# Substitutions in a minibinder against a DeoR/GlpR family regulator

The binder covers a largely hydrophobic surface of helices and strands, edged by charged loops, on a DeoR/GlpR family DNA-binding transcription regulator from Erysipelotrichaceae. All structures and binding effects described here are computed predictions, not measurements.

Target sequence: MSIRNIHFLDPGSTTLALAKYLPLKKGLTIVTNSLAIAQLVSDMKHDLIFTGGRLQKKGKAFVGAFTANNIDAIQIDTVFMGCDGFLNTDGPTTFSFEEVLIKQHVIKKASQKILLCDASKFEKTGTYTFASFKDYDVLITNPVSNKEKEFVKDVKEVIYVNADQ

Starting binder, 76 residues: MKATFSEWAENMDLAGVYRLARRNPGKVKEVIKLEAKKDGGEGLTEEEEKRLDELRKELEKEAEEAAKEYKERRRR

Each mutant is compared with the parent, the best design up to that point.

## N11D and Y18V

Binder N11, in helix 1, grazes target K25, while binder Y18, in helix 2, packs against target L18, Y21, L116 and I140. The mutant comes out far behind in the prediction, with no reliable binding pose. Valine probably cannot fill the space of the aromatic ring, although the new charge at position 11 may also contribute.

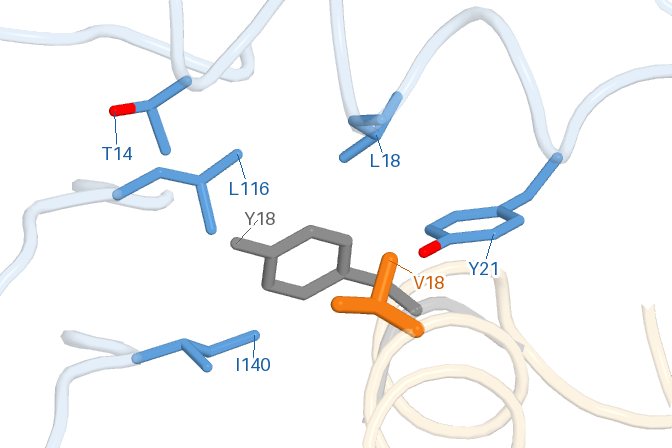
Y18V beside target L18, Y21, L116 and I140, with the old side chain gray, the new one orange and target residues blue. The close-ups each come from a single predicted structure, whose polar contacts are dashed; some don't hold up in repeat predictions, and the text doesn't count them.

## V17L and I32L

Binder V17 (helix 2) rests on target L24 and K25, and binder I32 (helix 3) on target Y21 and L24. The pair is computed to be about neutral. Both leucines keep these contacts, and the one at position 32 adds target P23. This edge seems to tolerate modest changes in aliphatic shape.

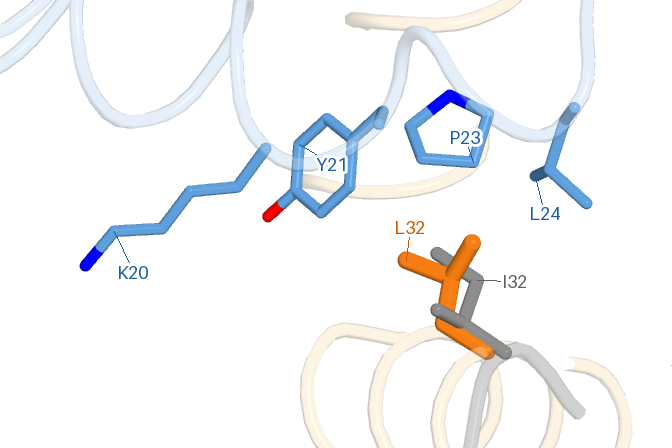
I32L with target Y21, P23 and L24.

## R22A and E62N

Binder R22, in helix 2, hydrogen-bonds to target N142 and the C117 backbone and lies against target T141 and V161. Binder E62, in helix 4, has no lasting contact. The prediction puts this mutant level with the parent. Alanine retains only target V161, and asparagine brushes target D164. The arginine's hydrogen bonds may add little, perhaps because water serves those groups equally well.

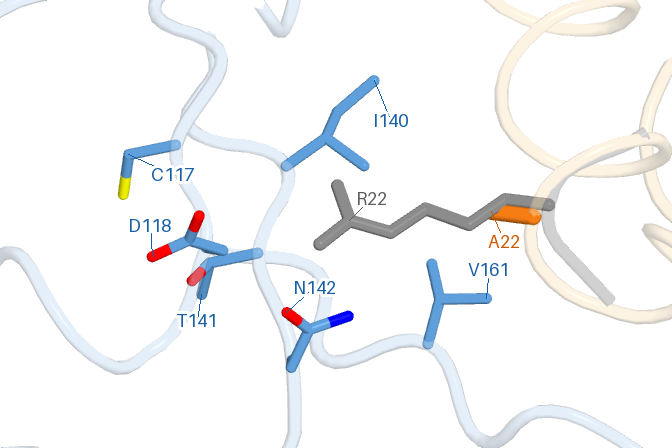
R22A with target C117, T141, N142 and V161.

## A3D

Binder A3 lies in the N-terminal loop and makes no steady contact with the target. Predicted binding is essentially unchanged. The aspartate finds no partner either, consistent with a position outside the interface.

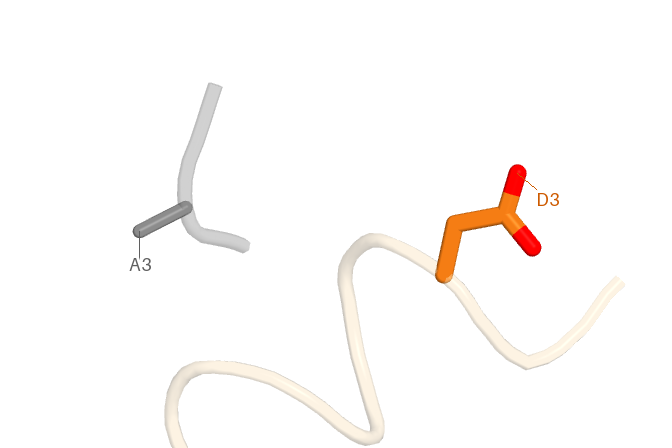
A3D, with the old binder laid onto the new pose and no target residue close enough to draw.

## L14A

Binder L14, in helix 2, sits among target H7, L18, L22 and F80. The substitution is computed to be strongly unfavorable, and the binder no longer docks with confidence. A methyl group likely leaves this hydrophobic pocket underfilled, which points to leucine as an anchor.

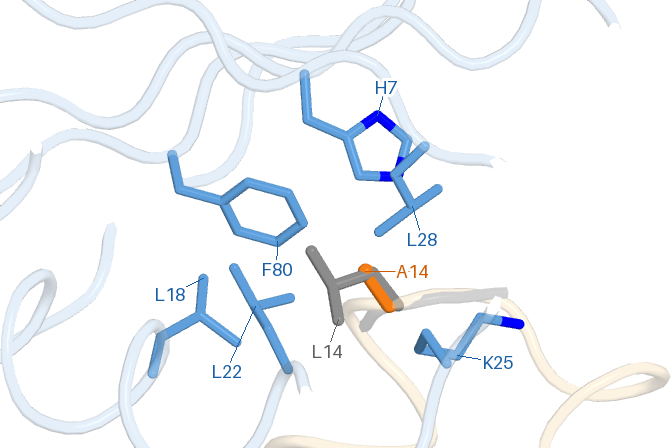
L14A with target H7, L18, L22 and F80.

## V17W and A21S

Both positions are in binder helix 2, where V17 contacts target L24 and K25 and A21 meets target Y21. This mutant falls far behind the parent in the prediction, and its placement is uncertain. Tryptophan may be too bulky where leucine fitted, or the serine hydroxyl may suit a nonpolar contact poorly. The two effects cannot be separated.

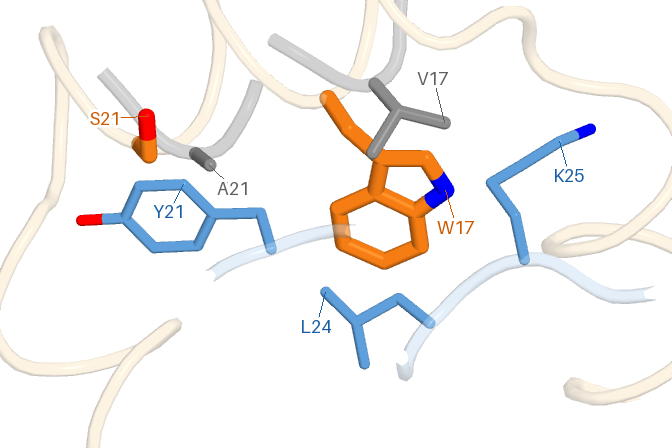
V17W and A21S with target Y21, L24 and K25.

## M1S and Y70R

Neither binder M1, at the N terminus, nor binder Y70, in helix 4, holds a contact with the target. The mutant comes out ahead in the prediction and becomes the parent. Serine stays clear of the target, while R70 lies along target E157 and I159 and forms a salt bridge with E157. Binder R74 also pairs with that glutamate, and binder R23 loses target V161. Engagement of the acidic strand is a plausible cause, though neither substitution is tested alone.

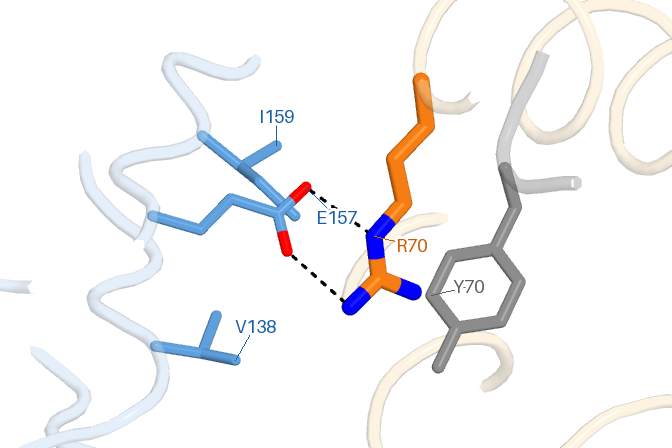
Y70R with target V138, E157 and I159.

## A3D and E10Q

Binder A3 remains off the interface, and binder E10, in helix 1, only grazes target K25 in this parent. Together the substitutions are computed to be favorable, and both are carried forward. Q10 hydrogen-bonds to the backbone of target L24 and K26, packs against K25 and K26, and bonds to K25 through its own backbone. Binder R19 and R23 gain target V161, while binder R22 releases target C117.

Since A3D alone was neutral in an earlier parent and still touches nothing, glutamine is the likelier cause. Its amide can donate hydrogen bonds to backbone carbonyls, which a carboxylate cannot.

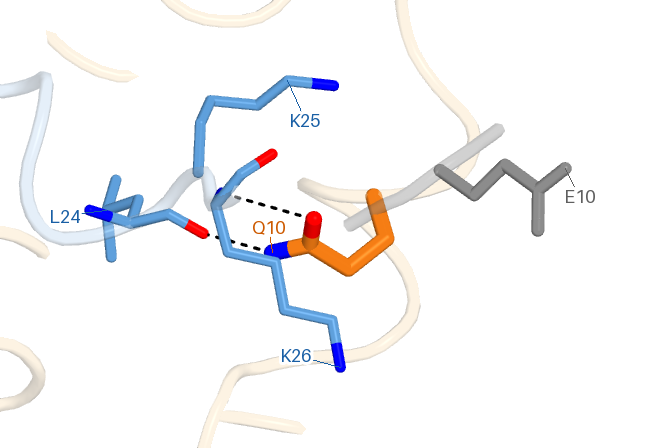
E10Q with target L24, K25 and K26.

## R70L

Binder R70 packs against target E157 and I159 and pairs with the charge of E157. The computed effect of leucine is negligible, so the parent stays. L70 scarcely reaches E157, while binder R19 gains target I140. This salt bridge therefore seems dispensable, and it may not fully explain the earlier gain.

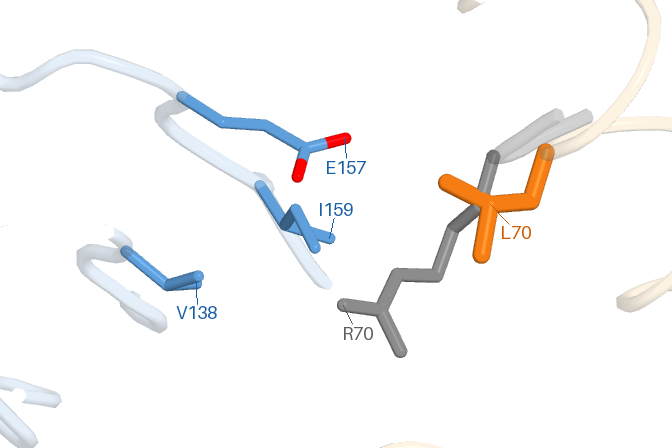
R70L with target V138, E157 and I159.

## D3E

Binder D3, in the N-terminal loop, has no regular partner on the target. Mutant and parent come out even in the prediction. Glutamate also makes no steady contact, and binder F5 loses target K26 at no apparent cost.

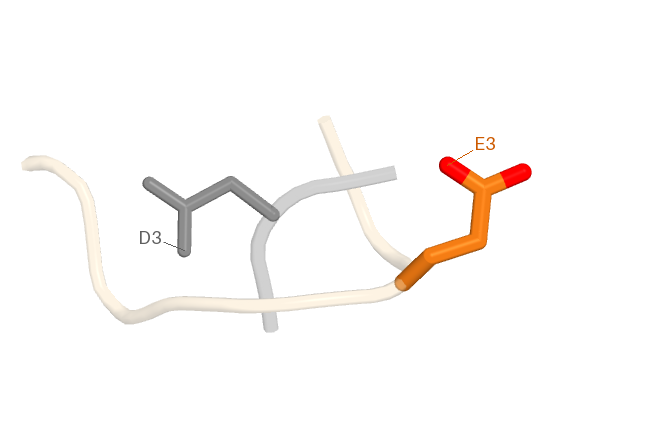
D3E, with the old binder laid onto the new pose and no target residue within drawing range.

## R23Y

Binder R23, in helix 2, packs against target V161 and makes backbone-to-backbone hydrogen bonds with target D164 and Q165. Tyrosine is computed to be highly unfavorable. It keeps V161 but loses the hydrogen bonds. A rigid, uncharged ring may sit less well than a flexible cation beside the target's acidic tail.

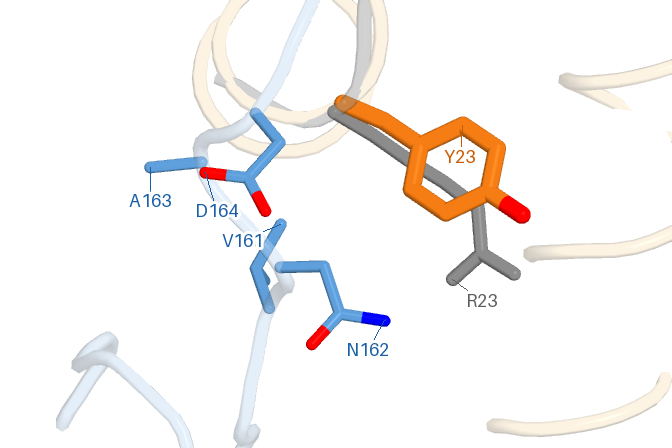
R23Y with target V161, N162, A163 and D164.

## Q10R and R70S

Binder Q10 hydrogen-bonds to the target's L24–K26 stretch, and binder R70 engages target E157 and I159. The prediction places the mutant behind the parent. R10 barely reaches target K25, S70 has no steady contact, and binder F5 loses target K26. New contacts from binder R19 to target I140 and from binder R22 to target C117 and T141 do not compensate. Arginine next to two target lysines is a plausible liability, but serine may share the cost.

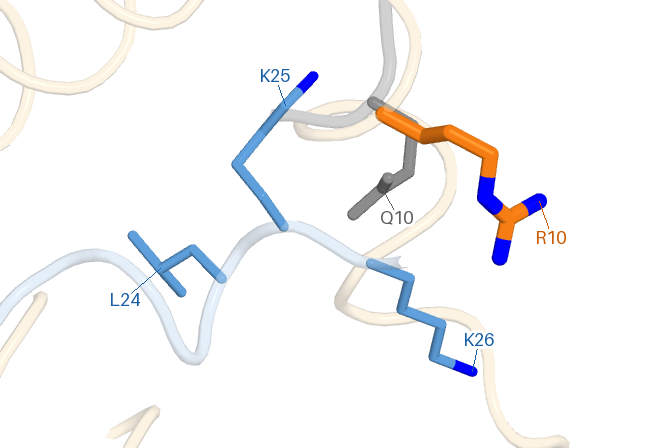
Q10R with target L24, K25 and K26.

## R19V

Binder R19, in helix 2, lies across target I159 and V161. Valine comes out ahead in the prediction and is kept. It holds both contacts and adds target I140, although binder R70 loses target I159. A compact nonpolar side chain probably matches these three aliphatic residues better than a long, charged one.

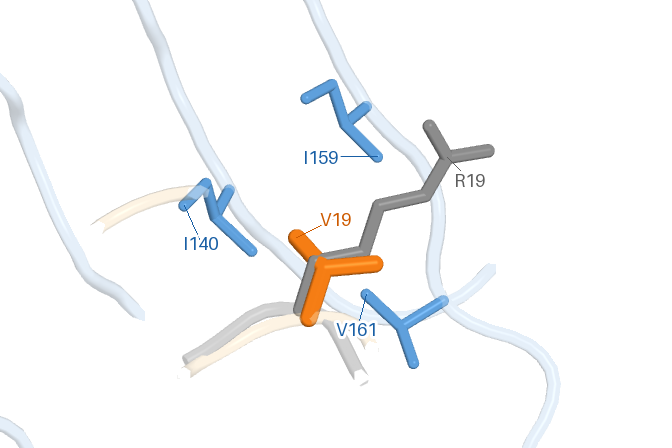
R19V with target I140, I159 and V161.

## F5A and D39N

Binder F5, in the N-terminal loop, rests on target K26, and binder D39, in helix 3, forms a salt bridge with target K45. The combination is computed to make little difference. Both contacts disappear, as does that of binder V28 with target L24, suggesting that they are peripheral.

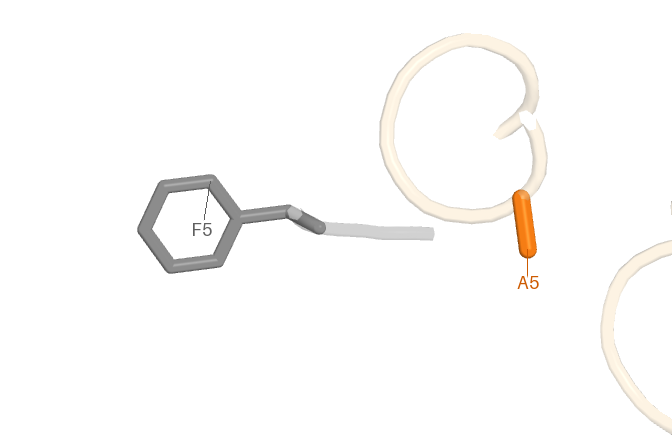
F5A, with the old binder laid onto the new pose and no target residue near enough to show.

## D39S

The parent retains binder D39 and its salt bridge to target K45. Serine is computed to be unfavorable. It makes no steady contact, though binder V17 gains target K25. Asparagine also lost the salt bridge, without a net penalty alongside F5A, so the contacts do not explain the difference.

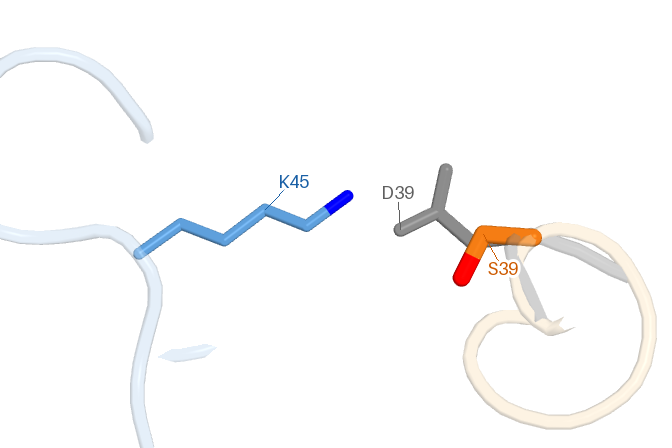
D39S with target K45.

## The final design

The best design carries M1S, A3D, E10Q, R19V and Y70R. It comes out far ahead of the starting binder in the prediction, with a confidently modelled interface.

Final sequence: SKDTFSEWAQNMDLAGVYVLARRNPGKVKEVIKLEAKKDGGEGLTEEEEKRLDELRKELEKEAEEAAKERKERRRR

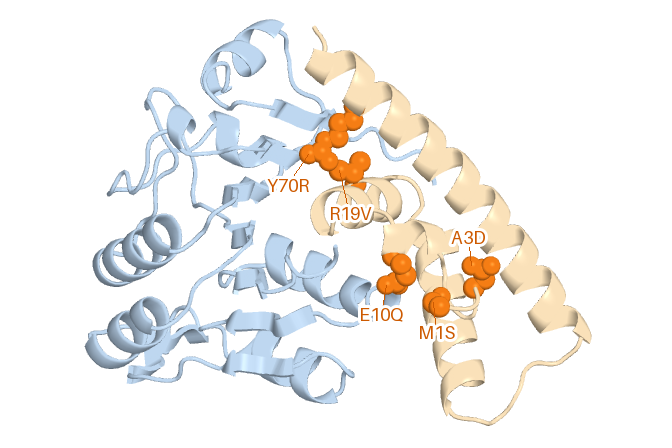
The final complex, with the target pale blue, the binder pale orange and the side chains that differ from the start as orange spheres.

## What the target wants from a binder

The predictions favor a hydrophobic face on binder helix 2. It has leucine at position 14 in the pocket of target H7, L18, L22 and F80, and valine at 19 against target I140, I159 and V161. With less direct evidence, they favor tyrosine at 18, a medium aliphatic residue at 17 and alanine at 21.

At the rim, they favor glutamine at binder position 10 for the backbone of target L24 and K26. Arginines in binder helix 4 complement target E157, though leucine does about as well at 70. Binder positions 3, 5, 22 and 32 appear tolerant of the changes tried.

The predictions argue against alanine at binder position 14, tyrosine at 23 and serine at 39. They also disfavor the pairs N11D with Y18V, V17W with A21S, and Q10R with R70S, whose individual effects remain unresolved.